# Mutating a minibinder against a PilZ domain-containing protein

The target is a PilZ domain-containing protein from Nitrospira.

Target sequence: MNRYPVEDHTGYHMIHALQARSTDRFPVTYPVVFGGAPFVGEGILTDLSASGCAIACDRTVLSGSYVRLHVLMPDQAPSLAIELGKIRWVKGCMFGVEFIRLPIRAHQQLDQVIWTRFLRSLDRPAFT

Starting binder sequence: QSVKELAEEMEKIFKSGNFSAKELKRMLDKVDEEYIKSKDSKDRRKLRKLYFSAAKALLRLEAQ

In silico complex, binder last:
Amino acid sequence: MNRYPVEDHTGYHMIHALQARSTDRFPVTYPVVFGGAPFVGEGILTDLSASGCAIACDRTVLSGSYVRLHVLMPDQAPSLAIELGKIRWVKGCMFGVEFIRLPIRAHQQLDQVIWTRFLRSLDRPAFT
Amino acid sequence: QSVKELAEEMEKIFKSGNFSAKELKRMLDKVDEEYIKSKDSKDRRKLRKLYFSAAKALLRLEAQ
Repeated sequence: MNRYPVEDHTGYHMIHALQARSTDRFPVTYPVVFGGAPFVGEGILTDLSASGCAIACDRTVLSGSYVRLHVLMPDQAPSLAIELGKIRWVKGCMFGVEFIRLPIRAHQQLDQVIWTRFLRSLDRPAFT
Repeated sequence: QSVKELAEEMEKIFKSGNFSAKELKRMLDKVDEEYIKSKDSKDRRKLRKLYFSAAKALLRLEAQ
């Protein structure tokens, strides 16, 4: 999860290292509306990464099902729209979603959010 | 745009009975812009409700 380019100090390798960090999962508390045909539900995103999220909710969902997401981010604009995600796991009142398709605007926004969270994590004492 | 104006616009869209995904996406964008500008907790709660209403309607349309 924490990958650094250890053998190259060029800006290109720094960009790759930062991109690798952008796949980390960050704790969030974002309201979300999710749905497949024909159901619609509400929940709370509990973590977010460039490729997926975890959602807490009361609704029973089925692993392997496809969903759409609309995530309201209180401190970021605009809200995040996931056109297609796949439920990869279900555990109790939580489920995990892998993002399959995002509009270009949503993809750019997600990268910005993850990048900002990654930079904030560098201001905290490192585990190394 | 005020929270009241957005709520009235949303109500008009739903009462039309013939709303499109494009209209709902536009509405979500408007609500999003007001949500991040709002500093009042009461307004933010109302905007969240508006967001959820439009997002649920959009999800139902897209499920077809």

Every structure and binding outcome here comes from prediction, and nothing has been measured.

## R60N

What happens when R60N shortens a side chain on the binder's helix 3? The mutation is predicted to be neutral, so the starting sequence remains the working design. Asparagine rests against target V40 just as arginine does, suggesting that this contact needs no positive charge.

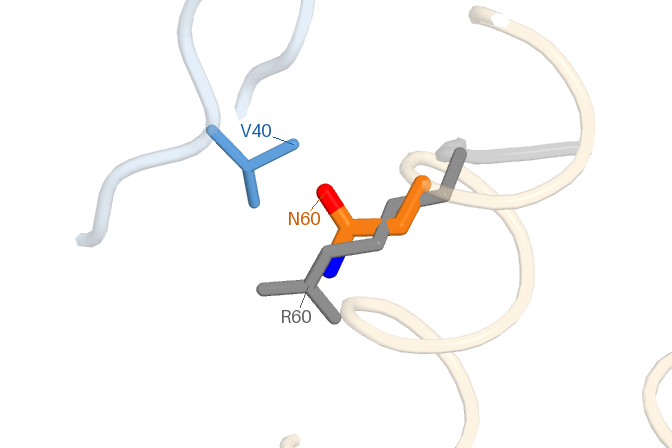
R60N beside target V40, with the old side chain gray, the new one orange and target residues blue. The close-ups each come from a single predicted structure, whose polar contacts are dashed; the text goes by what most predictions agree on, which may be fewer bonds.

## Y51L, L58S and R60K

How do Y51L, L58S and R60K, all on helix 3, fare together? The mutant scores below the working design. Y51 had lain against target H70, L72 and S79, hydrogen-bonding to the last, while L58 grazed H70 and R60 met V40. The mutant cannot be placed reliably, so losing the aromatic ring is only one possible cause.

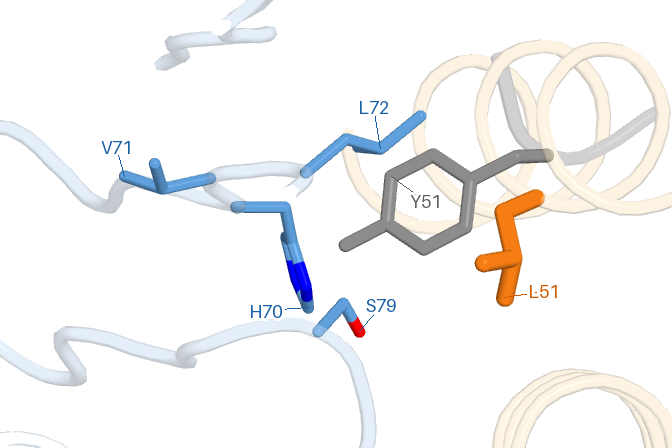
Y51L among target H70, V71, L72 and S79.

## K56V and R60F

What if K56V and R60F make two charged helix 3 positions hydrophobic? The pair is predicted to be deleterious. Both original residues touch target V40, and K56 forms a salt bridge with target E42. The new binding geometry is uncertain, but valine cannot supply that charge pairing.

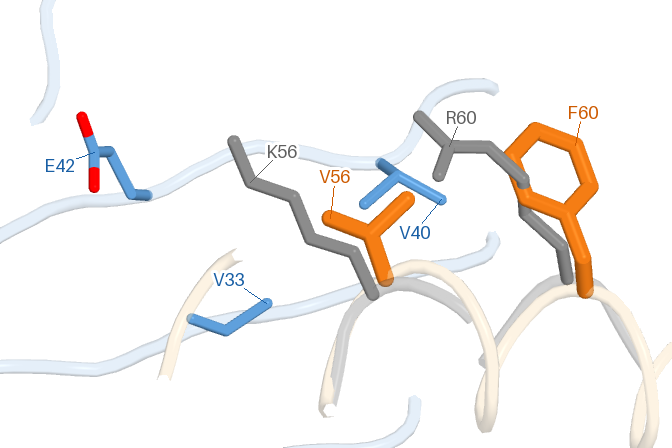
K56V and R60F near target V33, V40 and E42.

## I36V and A63F

What comes of combining I36V on helix 2 with A63F at the end of helix 3? This mutant scores above the working design and replaces it. I36 touched target A77, whereas V36 meets D75, Q76 and A77, and binder Y35 adds target M73. Where A63 had no stable contact, F63 covers target G35, G36, A37 and R68. Glycines leave backbone accessible to a flat ring, which may help, though neither mutation is tested alone.

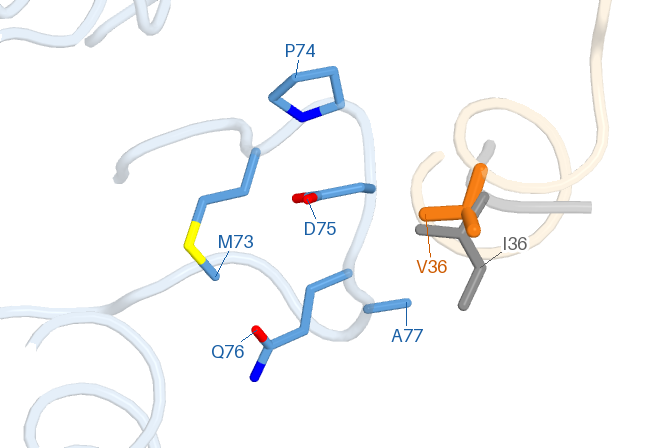
I36V beside the target loop from M73 to A77.

## L28H, Y51L and E62T

Where do L28H on helix 2 and Y51L and E62T on helix 3 lead? The mutant is far inferior by the score, with no dependable binding arrangement. It gives up the Y51 ring and the salt bridge from E62 to target R68, and puts a polar group where L28 brushed target H70. Any of these could contribute.

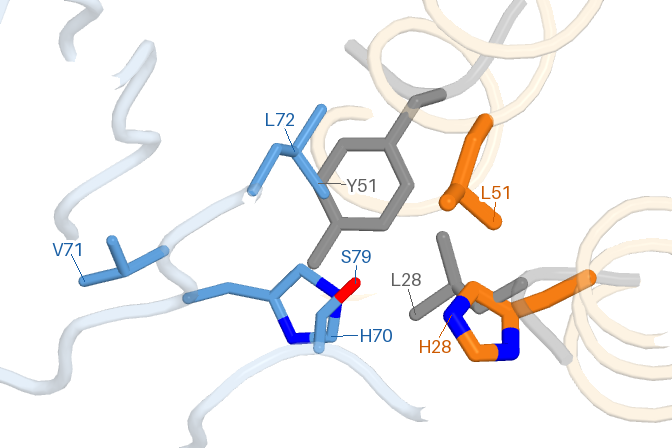
Y51L and L28H with target H70, V71, L72 and S79.

## E33D, Y35F and E62D

How does the design respond to E33D and Y35F on helix 2, plus E62D? The set is predicted to be neutral and is not kept. D62 preserves the salt bridge to target R68, and D33 loses only a faint contact with target A77. F35 holds target L72 but releases M73 and P74. Binder R44 loses its hydrogen bond to P74, while the backbones of V36 and K37 gain bonds to target Q76, perhaps compensating.

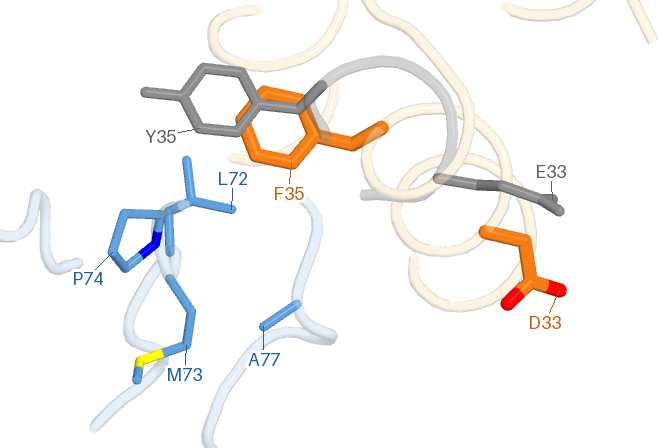
Y35F and E33D near target L72, M73, P74 and A77.

## E33R, K56F and F63L

What follows from E33R, K56F and F63L? They are predicted to be strongly deleterious. E33 only skimmed target A77, so likelier costs are the salt bridge from K56 to target E42 and the F63 ring over the target's glycines. Without a trustworthy model of the complex, this remains an inference.

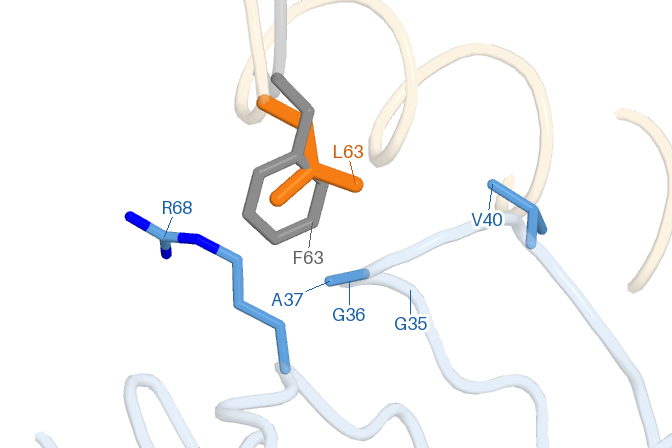
F63L with target G35, G36, A37, V40 and R68.

## K56L and R60Q

And if helix 3 carries K56L and R60Q? The mutant scores below the working design, and its position on the target is unresolved. Both old side chains touched target V40. Since position 60 already tolerates an amide, suspicion falls on removing the lysine that pairs with target E42.

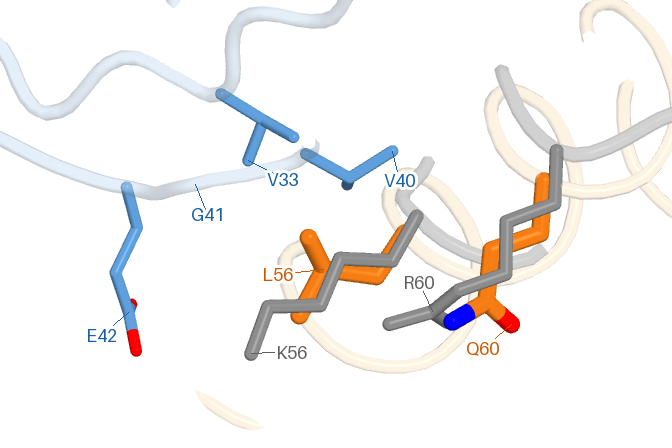
K56L and R60Q beside target V33, V40, G41 and E42.

## L58S and E62Q

What is the effect of L58S with E62Q? The result is inferior by the score. Serine shrinks a side chain that lightly touched target H70, and glutamine removes the charge facing target R68. No reliable new contacts are available to tell these losses apart.

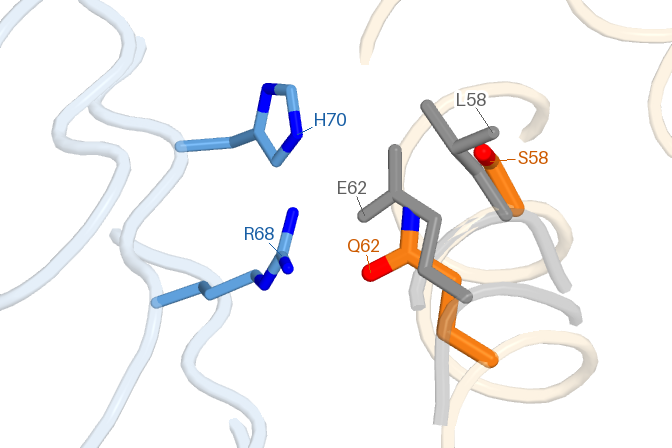
E62Q and L58S near target R68 and H70.

## Y35I, V36W and K56M

How do Y35I, V36W and K56M compare with the working design? Together they score below it, and the binder shifts. Position 35 leaves target L72, M73 and P74 for Q76, to which the W36 backbone also hydrogen-bonds. M56 touches target V33 and V40 but has no salt bridge, and binder R48 loses target P31 and L72. New bonds around the loop apparently fail to repay these losses.

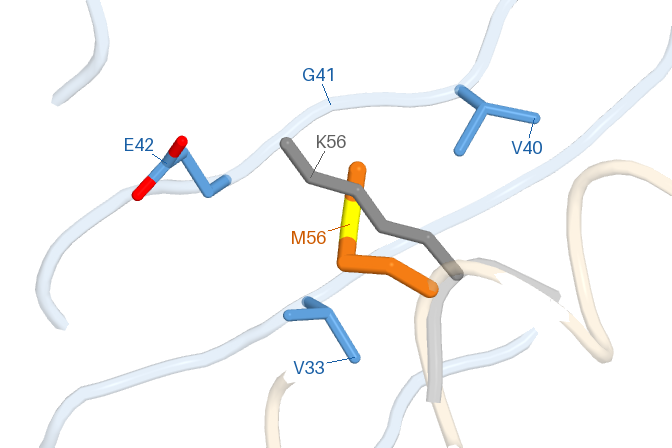
K56M with target V33, V40, G41 and E42.

## R48A

What does trimming a helix 3 arginine with R48A do? It is predicted to be deleterious, leaving the binder without a convincing placement. R48 lay against target P31 and L72. Both are nonpolar, so the arginine may serve through its long hydrocarbon stem, a reach that alanine lacks.

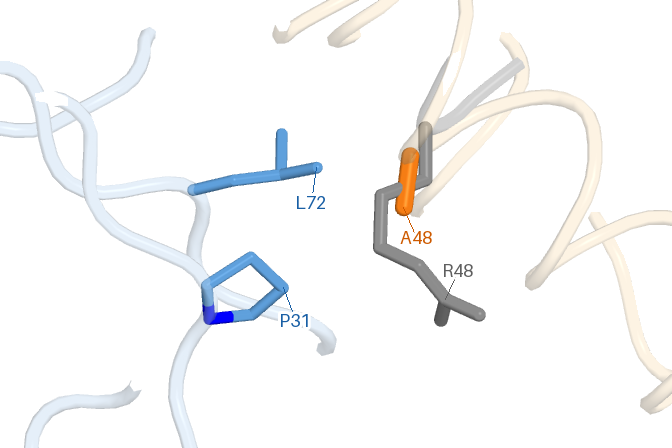
R48A beside target P31 and L72.

## E62H

How does E62H fare on its own? It scores about level with the working design, which keeps E62. Histidine exchanges the salt bridge to target R68 for a hydrogen bond and close packing with the same residue. A negative charge therefore seems dispensable if another interaction replaces it.

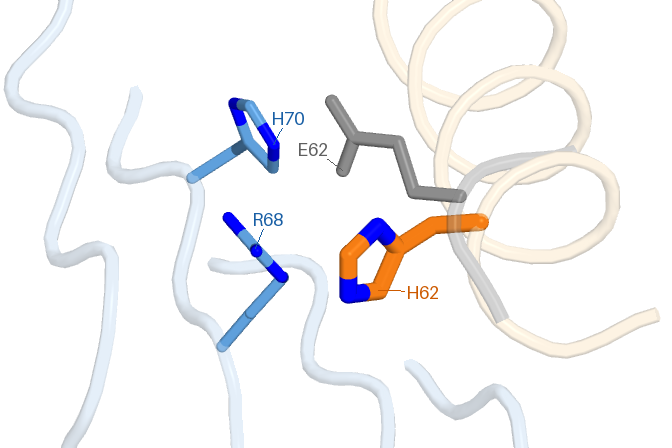
E62H near target R68 and H70.

## D29M and R48Y

What about D29M on helix 2 alongside R48Y? This mutant is inferior by the score, and its contacts cannot be assigned with confidence. D29 hardly reached target P78, while R48 leaned on P31 and L72. Given the R48A result, losing arginine is a plausible cause.

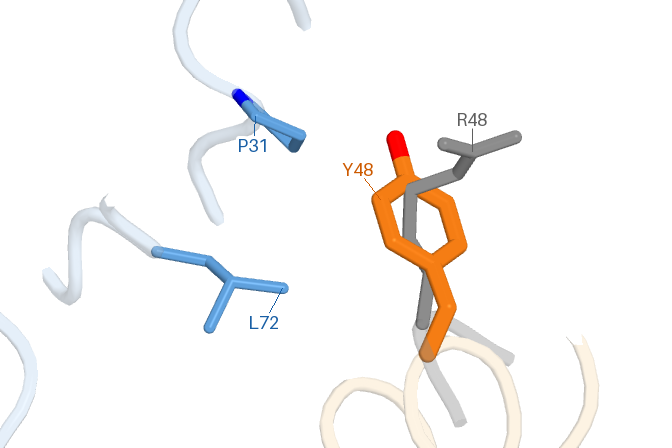
R48Y beside target P31 and L72.

## Y51F

What happens when Y51F removes a single hydroxyl? The mutant scores far above the working design and takes its place. Tyrosine touched target H70, L72 and S79, with a hydrogen bond to S79. Phenylalanine instead contacts P31, V32, V33, H70, V71 and L72.

Without a polar tip to satisfy, the ring probably settles better into this largely hydrophobic patch. The gain comes even though binder R44 loses its hydrogen bond to target P74, and R48 its contact with target L72.

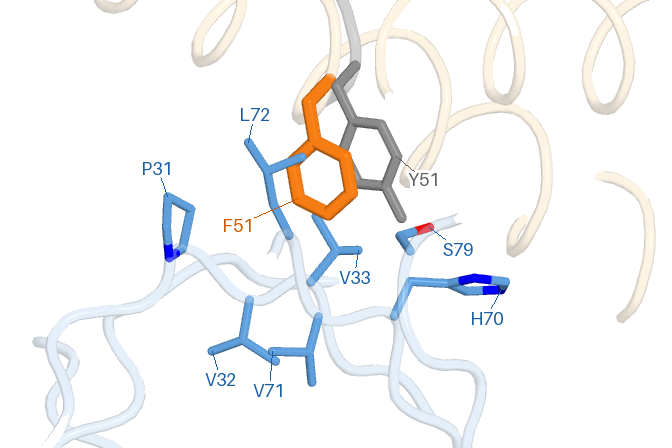
Y51F among target P31, V32, V33, H70, V71, L72 and S79.

## L28Y

How does the larger side chain of L28Y play out? It is predicted to be strongly deleterious. Leucine only grazed target H70 and S79, and tyrosine hydrogen-bonds to both, while binder F51 loses target P31, V32 and V33. The added bulk may disturb how the binder sits, though contacts alone do not explain so large a drop.

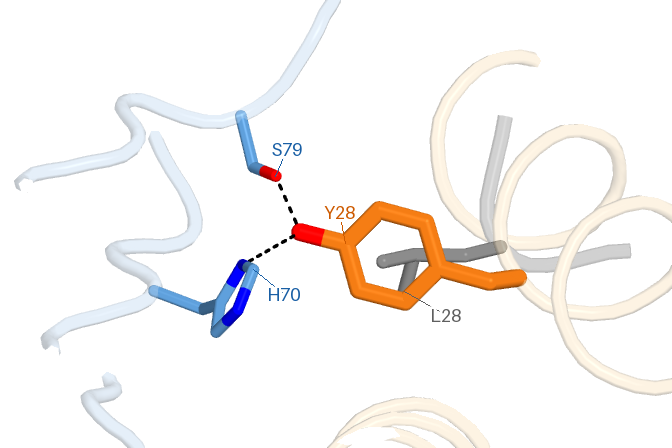
L28Y beside target H70 and S79.

## Y35F, K56L and L59P

What do Y35F, K56L and L59P produce? The mutant scores far below the working design, with no credible docked arrangement. L59 had nestled among target V33, F34, V40, R68 and H70, and proline probably distorts helix 3 there. The Y35 hydroxyl and K56 charge disappear too, so proline cannot take all the blame.

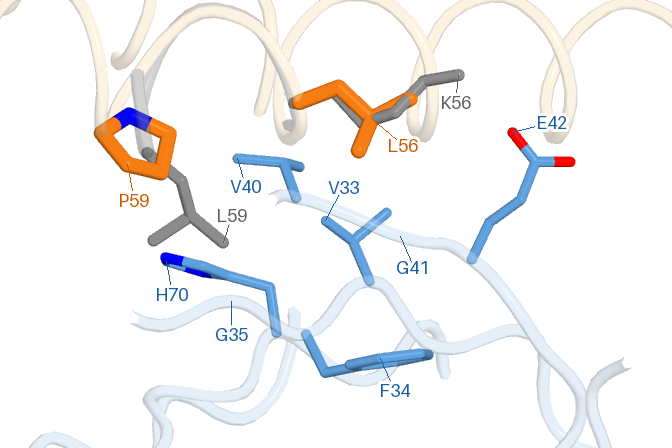
L59P and K56L, overlaid on the earlier design's pose, near target V33, F34, V40, E42 and H70.

## K56L

What does K56L do by itself? The single mutation is predicted to be deleterious. Leucine keeps the contacts with target V33 and V40 and adds G41, but loses the salt bridge to E42. Every mutant replacing K56 has scored lower, supporting the idea that hydrophobic packing cannot stand in for this charge pair.

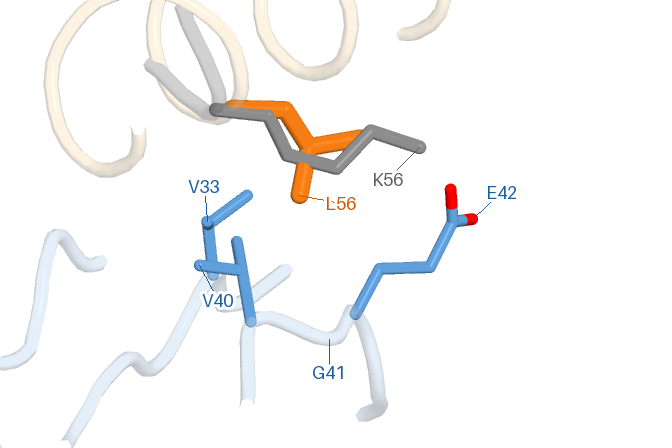
K56L with target V33, V40, G41 and E42.

## L28M, D32S and F52I

How do L28M and D32S on helix 2 combine with F52I on helix 3? They are predicted to be beneficial, and all three enter the working design. M28 rests on target H70, which leucine only brushed. S32 keeps the contact with target P78 and the hydrogen bond to the S79 backbone, dropping aspartate's other bond to S79. I52 retains target V33 and E42 but leaves P31.

Binder F51 gains target S79 and loses P31, V32 and V33, so those three contacts appear not to be essential. Flexible methionine may fit where tyrosine did not, but the credit cannot be divided.

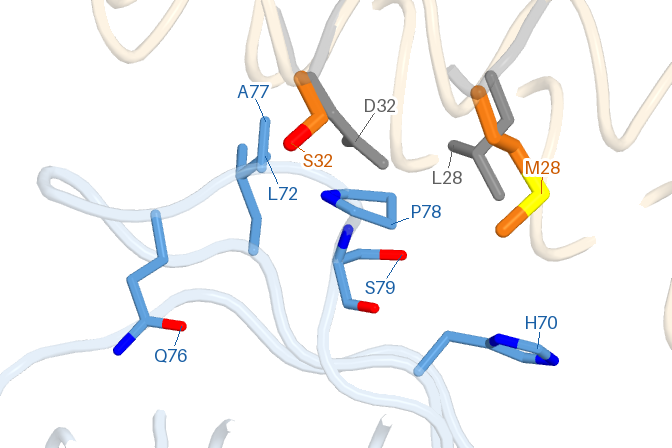
D32S and L28M near target H70, L72 and the loop from Q76 to S79.

## S32V and F51M

What results from S32V with F51M? The pair is far inferior by the score, and the bound arrangement becomes uncertain. Valine has no hydroxyl to offer the target's S79 backbone, and methionine lacks the flat ring that met target H70, V71, L72 and S79. Either loss could matter.

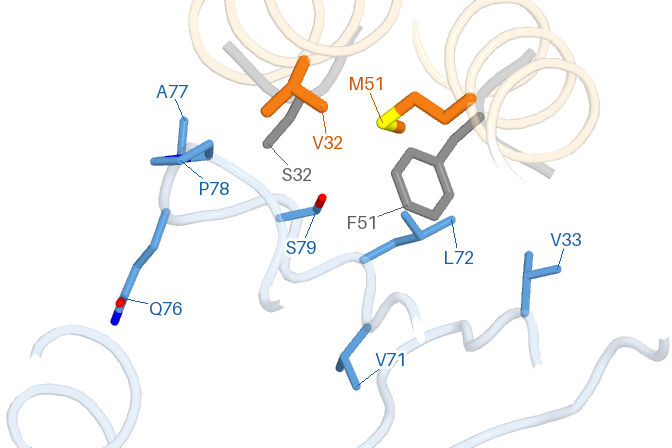
S32V and F51M with target V33, V71, L72 and the loop from Q76 to S79.

## What the predictions favor

The best design carries L28M, D32S, I36V, Y51F, F52I and A63F. It scores far above the start, and its interface is predicted with confidence.

Final binder sequence: QSVKELAEEMEKIFKSGNFSAKELKRMMDKVSEEYVKSKDSKDRRKLRKLFISAAKALLRLEFQ

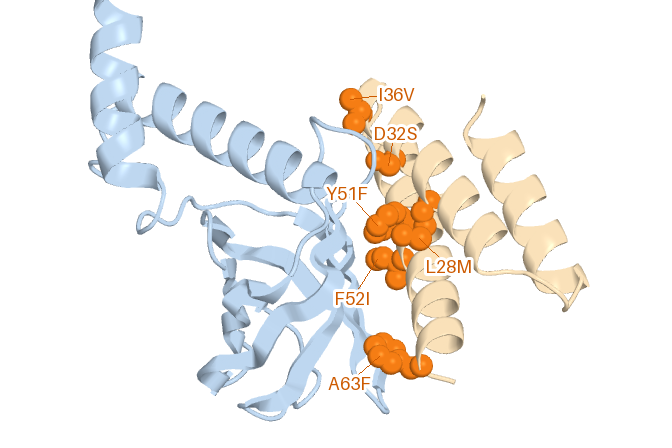
The final complex, with the target pale blue, the binder pale orange and side chains that differ from the start as orange spheres.

Against the target's strands, the predictions favor a hydrophobic face on binder helix 3. The clearest preference is phenylalanine at 51, beside target H70, V71 and L72. Binder I52, A55 and L59 cover target V33, and F63 lies over G35 and G36, although their individual contributions are untested. Around this face, the predictions favor lysine at 56 for target E42, arginine at 48 against target P31, and an acid or histidine at 62 for target R68.

On helix 2, the favored combination puts methionine at 28 against target H70, a small hydrogen-bonding residue at 32 by the S79 backbone, and Y35 and V36 along the target loop from L72 to A77.

The predictions disfavor hydrophobic replacements for K56, loss of R48 and tyrosine at 28. On the weaker evidence of combined mutations, they also argue against a nonaromatic residue at 51 and proline at 59.